Scientist: An arginine stands beside a patch of hydrophobic side chains on our target, a phosphoesterase from Eubacteriales. An 85-residue minibinder is modelled against that site.

The target is: MRILIVSDSHGRIAPALRKARELGELSLLLHLGDHGEDGKQMAQALKIPCRCIQGNCDLGSGLPEEMRLPLPGNGWLMACHGHRYGVKYTLDRLFYRAMEQDVKVALFGHTHRRYLQWEGGILLLNPGSCAQPADGACSMALLDVDRDHFEARHIFLEEIPGGE

The starting binder, our first template, is: MSNKFSSDEGKEYDKMEKELLELVEKNKDFFSSVYIPPYDDNPTSDMVFIESKSKENLEKAKKIVEDYLEETGQKIDILSFFSKN

This is the structural model for those sequences.
Amino acid sequence: MRILIVSDSHGRIAPALRKARELGELSLLLHLGDHGEDGKQMAQALKIPCRCIQGNCDLGSGLPEEMRLPLPGNGWLMACHGHRYGVKYTLDRLFYRAMEQDVKVALFGHTHRRYLQWEGGILLLNPGSCAQPADGACSMALLDVDRDHFEARHIFLEEIPGGE
Amino acid sequence: MSNKFSSDEGKEYDKMEKELLELVEKNKDFFSSVYIPPYDDNPTSDMVFIESKSKENLEKAKKIVEDYLEETGQKIDILSFFSKN
């Protein structure tokens, strides 16, 4: 099962969508917020299901603020935008929430910075921004789930002349 | 808490779960596993996870479940994969 994780797209999905078409079969798109409609458009073009999280720019959208996804054979993940946990200042509140939810993976966005680290048996993952990176490169993330393990990595989006 | 957890919605989900499990059992040669999340307020309760041992079997398994969901008017997303293990 291959889960594409996108965040903070702010109306710019073309580079992410082009790169996503190269990744082979995708099972699900998770959009972690800030233009959640971009996630729906992207998933529709890829012909895969989408689940979108409310970001701080998505007020009144009706999107959920948080969700859990089963990783069959590997426990659960949680997904949020992260702004309500103050992830720009510390990951402590997000980590405590992830422990409270008994998850193996906690997905967040909001910072526009890539993050991928294990903390106390929980993988904390930020895909970065596919549109407005604060860490110098547009990115998204890929989560591969097998029967007995899972693996996460960042996908970097190269600049394409005349394309956005 | 939410209206989507009314007893009527839960009963319809339970019926769908039972019918899907029966459908999978009748067609078990195409399925390695199926997971139907519990009915709750989590936005994944409208997903079904299917696994097959080959791409060919997965395409058949996916078609069987898609046809059921279309016939019954259920709005459930299918997450599917095959394992070489």

Colleague: Every structure and binding effect here is computed, not measured.

Scientist: Binder L79, on the third strand, rests against target M1 and L28. What's the verdict on L79V?

Colleague: Favourable: predicted binding improves greatly, and this becomes the template. Valine touches target S27 and L28, while binder S80 and D46 gain backbone hydrogen bonds to target S27 and R51. The shorter, strand-favouring side chain may let the binder sit closer.

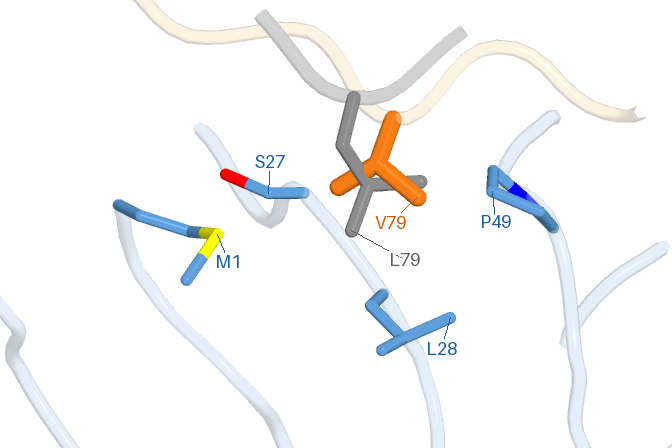
L79V, old side chain gray and new orange, with target M1, S27 and L28 in blue. Dashes in these pictures mark polar contacts in a single prediction; the text goes by what most predictions agree on, which may be fewer bonds.

Scientist: Along that strand, F81 leans on target M1. Is the F81D variant a stronger binder?

Colleague: No, it's predicted to be weaker. Aspartate still touches M1 and hydrogen-bonds to its backbone, but placing a negative charge against methionine probably costs more than that bond returns.

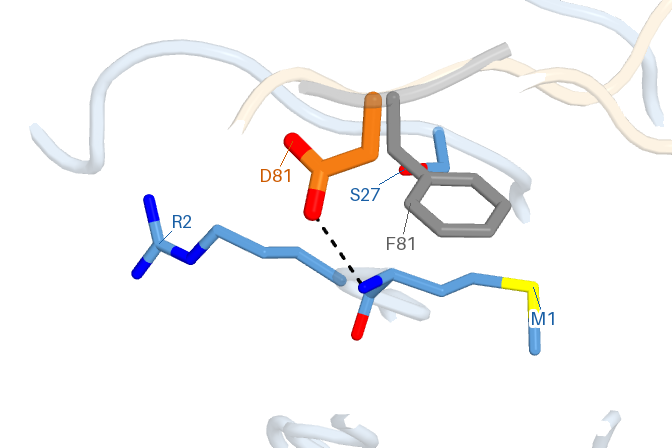
F81D beside target M1, R2 and S27.

Scientist: Y35, on the first strand, covers target P70 and P72. Would Y35Q count as affinity maturation?

Colleague: No, it erodes modelled affinity. Glutamine hydrogen-bonds to the backbone of target L71 but leaves both prolines, and binder F49 loses P72 too. An aromatic face likely suits proline rings better.

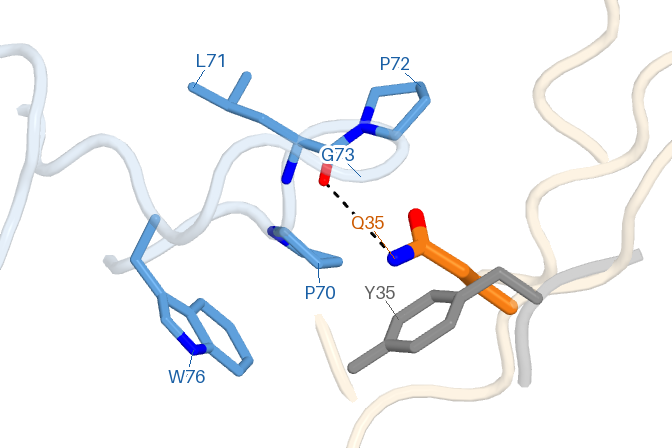
Y35Q near target P70, L71 and P72.

Scientist: Loop residue D46 has a salt bridge and a backbone hydrogen bond with target R51. Would D46E be a gain or a loss?

Colleague: Neither, by prediction, so the template stands. The backbone bond survives while the salt bridge goes, suggesting that this charge pair contributes little.

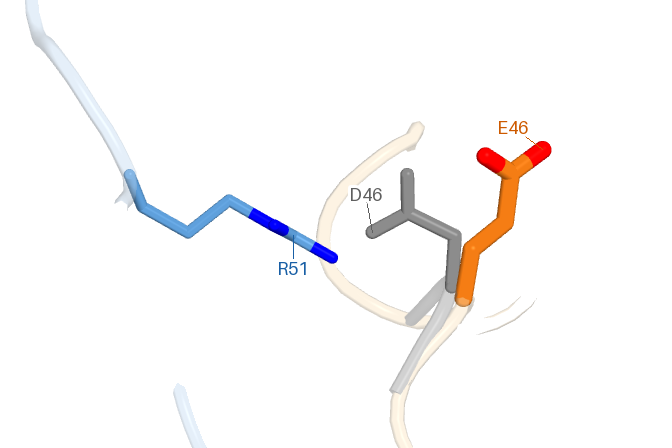
D46E beside target R51.

Scientist: Back to F81, lying against target M1. Does F81W strengthen binding?

Colleague: Yes, it strengthens predicted binding, and it joins the template. Tryptophan touches the same methionine, so the contacts alone don't explain the gain.

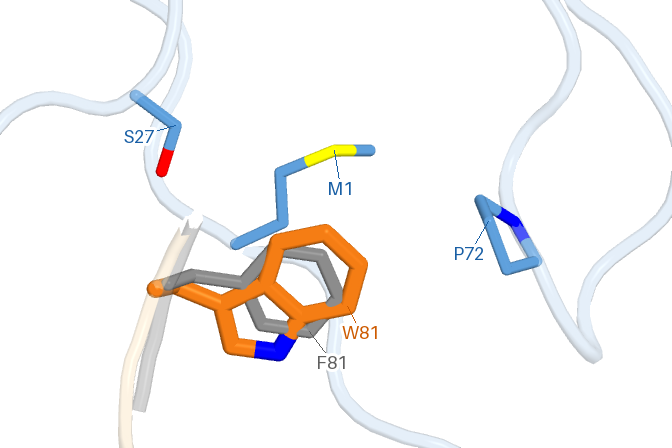
F81W with target M1, S27 and P72.

Scientist: Third-strand D77 touches target P49 and forms a salt bridge with target R51. Is D77E an improvement or a regression?

Colleague: A predicted regression. Glutamate keeps both contacts, but binder D46 loses its backbone bond to R51, and binder V79 loses a contact it now has with target M1. The extra length may nudge the binder out of place.

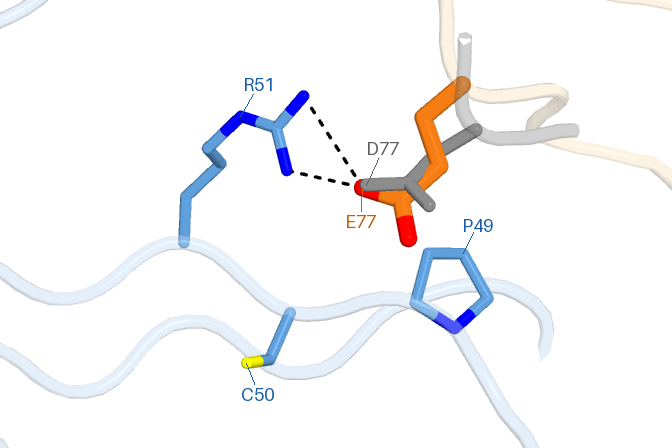
D77E beside target P49, C50 and R51.

Scientist: What's the verdict on D46S, F49T, D77N and I78K together? D46 and D77 engage target R51, second-strand F49 covers target M1, P70 and P72, and I78 grazes target P49.

Colleague: Unfavourable, with far weaker predicted binding and no reliable docked arrangement. Losing an aromatic ring and the charge facing R51 could both matter, but no single replacement can be blamed.

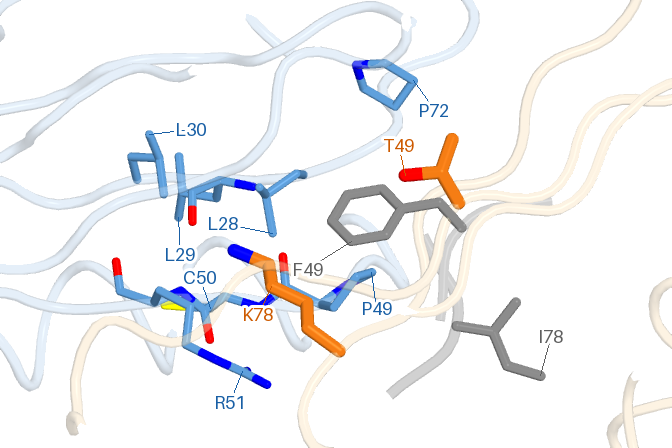
F49T and I78K overlaid on the earlier pose, near target L28, P49, R51 and P72.

Scientist: Does combining Y35H, M47Q, F49K and V79Y make a stronger binder? Y35 touches target P70, M47 target R51 and L69, F49 target M1 and both prolines, and V79 target M1, S27 and L28.

Colleague: No, a much weaker one is predicted, and its placement is uncertain. Polar groups on the hydrophobic face and bulk at position 79 plausibly combine to spoil the fit.

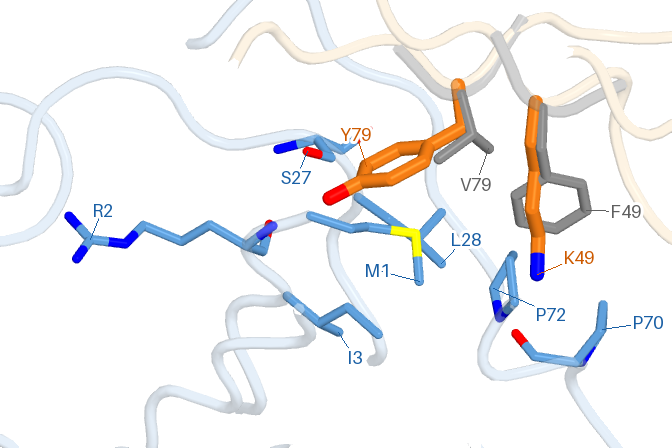
F49K and V79Y superimposed on the earlier pose, near target M1, L28, P70 and P72.

Scientist: Loop residue D41 has no consistent target contact. Would D41Q mature affinity?

Colleague: No, computed affinity stays flat, and we keep aspartate. Glutamine reaches target W76, apparently too peripheral a contact to help.

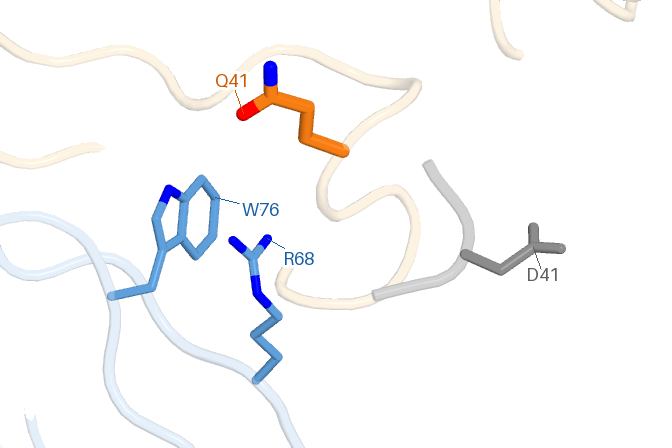
D41Q near target R68 and W76, with the old binder overlaid on the new pose.

Scientist: F82, on the third strand, lies against target E25. Is F82L a gain or a loss?

Colleague: Neither one in the predictions, so phenylalanine stays. Leucine only brushes E25, which suggests the ring's contact is worth little.

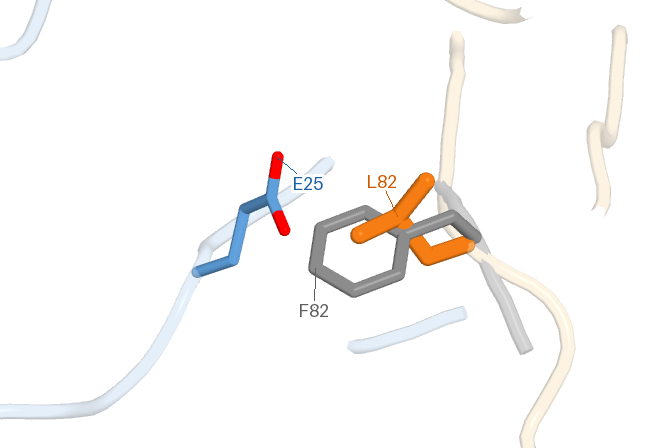
F82L beside target E25.

Scientist: The binder's second-strand E51 forms a salt bridge with target R147. Does E51R strengthen binding?

Colleague: No, predicted binding stays about the same, and the template is unchanged. Two positive charges now sit close together, perhaps tolerated because water screens them.

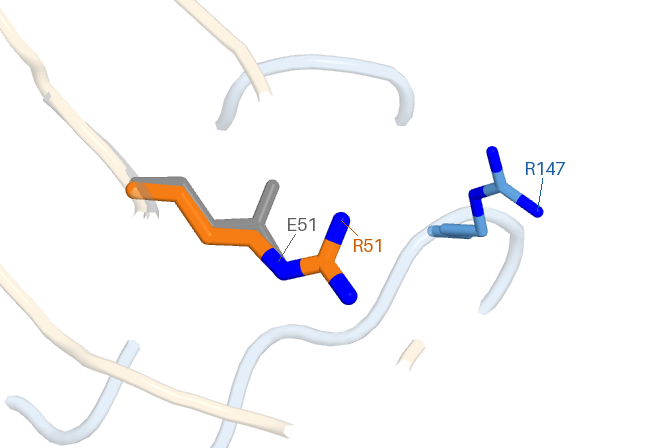
Binder replacement E51R beside target R147.

Scientist: The template's W81 rests on target M1. Is W81S an improvement or a regression?

Colleague: Neither; it's predicted to perform on par, and tryptophan stays. Serine still touches M1, although binder E51 loses its salt bridge to target R147. A large ring therefore seems unnecessary, and aspartate's trouble was more likely charge than size.

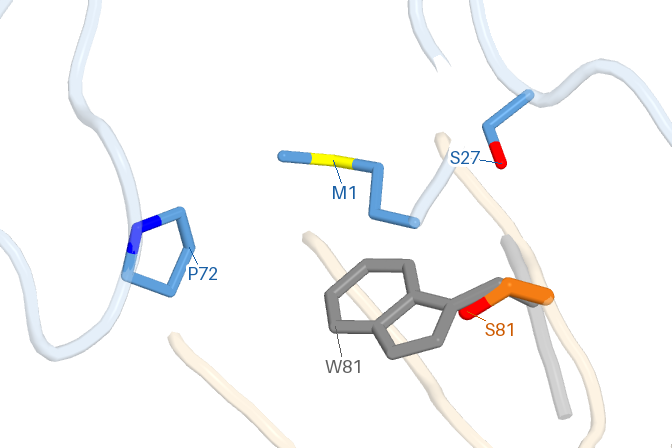
W81S with target M1, S27 and P72.

Scientist: First-strand S33 makes no lasting contact with the target. What's the verdict on S33A?

Colleague: Neutral. Modelled binding is unchanged, so serine remains. Alanine makes no lasting contact either, consistent with a position outside the interface.

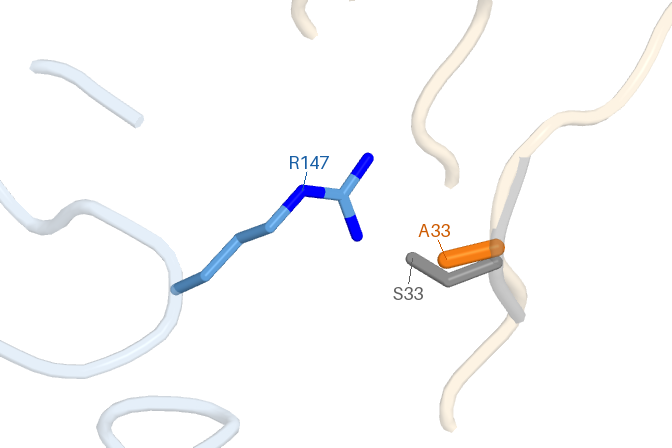
S33A with target R147.

Scientist: Is a design with G10R, S45N, D46P and I76V a stronger binder? D46 has its backbone bond to target R51, while helical G10 and loop residues S45 and I76 make no regular contact.

Colleague: Yes, it's predicted to be stronger, and all four enter the template. Binder N45 takes over the backbone bond to R51, which P46 only skims; R10 and V76 stay clear of the target. Binder D41 reaches target W76, and binder Y35 shifts from target P70 to L71. Proline may stiffen the loop helpfully, but the credit belongs to the group.

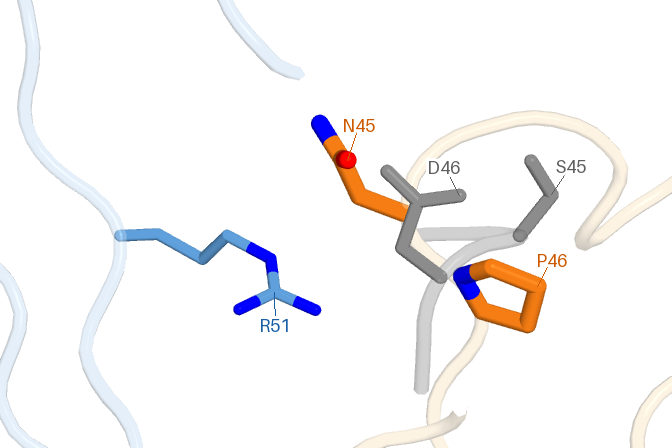
D46P and S45N beside target R51.

Scientist: Would Y35M, D41F, K55R and I78V together mature affinity? Y35 touches target L71 and P72, D41 touches target W76, helical K55 pairs with target E25, and I78 grazes target P49.

Colleague: No, they sharply erode predicted affinity. Binder F41 spreads over target R68, L69, P70 and W76, R55 keeps the salt bridge, and V78 changes little. But binder M35 moves to target P70, binder F49 leaves target P72, and binder M47 leaves target L28. The new contacts may come at the expense of better ones, though the cause isn't isolated.

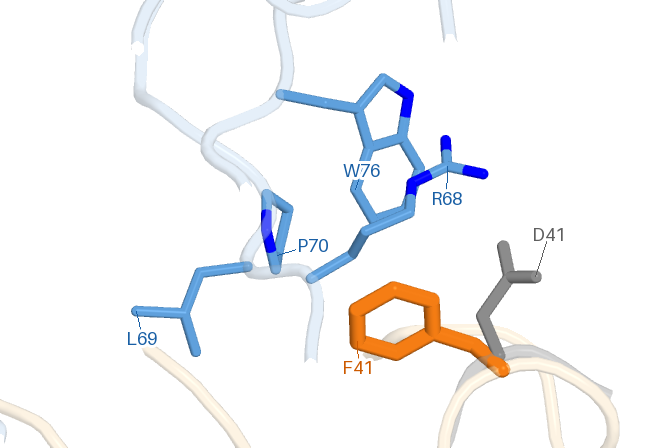
D41F near target R68, L69, P70 and W76, with the old binder placed on the new pose.

Scientist: Would D41G, V48A, F49I and S83K be a gain or a loss? D41 touches target W76 and F49 covers target M1 and P72, while V48 and S83 have no steady partner.

Colleague: A predicted loss. Binder K83 gains a salt bridge to target D146, but G41 and A48 hold no contact, I49 keeps only P72, and binder M47 loses target L28 and L69. Thinner hydrophobic packing is a plausible cause, though these replacements can't be separated.

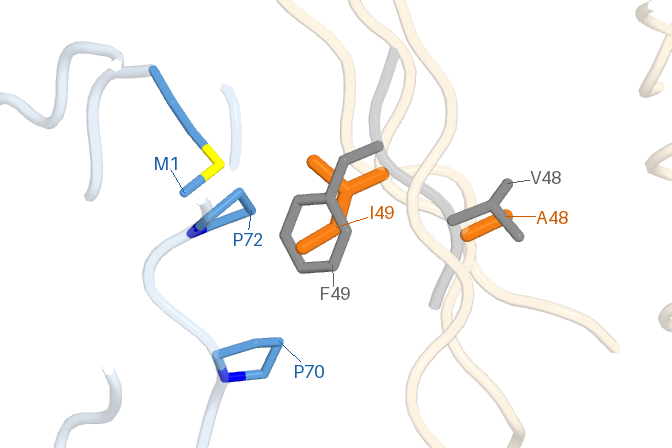
F49I and V48A near target M1, P70 and P72.

Scientist: Which design comes out best overall?

Colleague: The one carrying L79V, F81W, G10R, S45N, D46P and I76V. It is predicted to bind far better than the start, with a confidently modelled interface.

Its sequence is: MSNKFSSDERKEYDKMEKELLELVEKNKDFFSSVYIPPYDDNPTNPMVFIESKSKENLEKAKKIVEDYLEETGQKVDIVSWFSKN

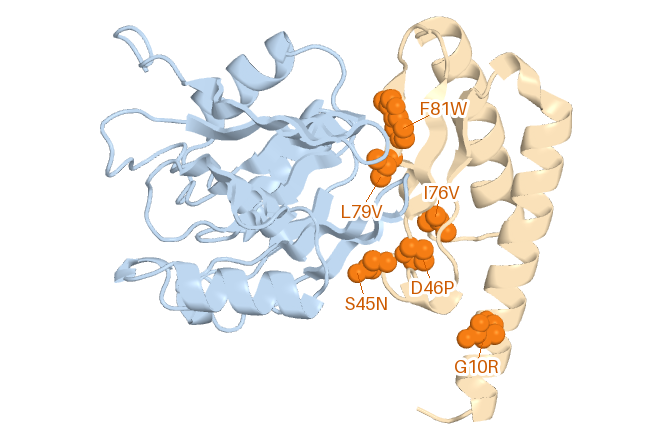
The final complex, target pale blue and binder pale orange, with side chains that differ from the start as orange spheres.

Scientist: So what does this target want from a binder?

Colleague: The predictions favor a snug hydrophobic face: compact valine at binder position 79 against target M1, S27 and L28, and aromatic Y35 over target L71 and P72. Binder M47 and F49 complete that face, although they are only ever replaced in groups. Target R51 is best met by short, acidic D77 and a backbone hydrogen bond from the binder's loop. At binder position 81, tryptophan or serine serves.

They argue against aspartate at 81, a longer acid at 77, and trading hydrophobic coverage for polar contacts. Binder salt bridges from positions 46 and 51 appear dispensable, and added contacts at the rim offer little if the central packing slips.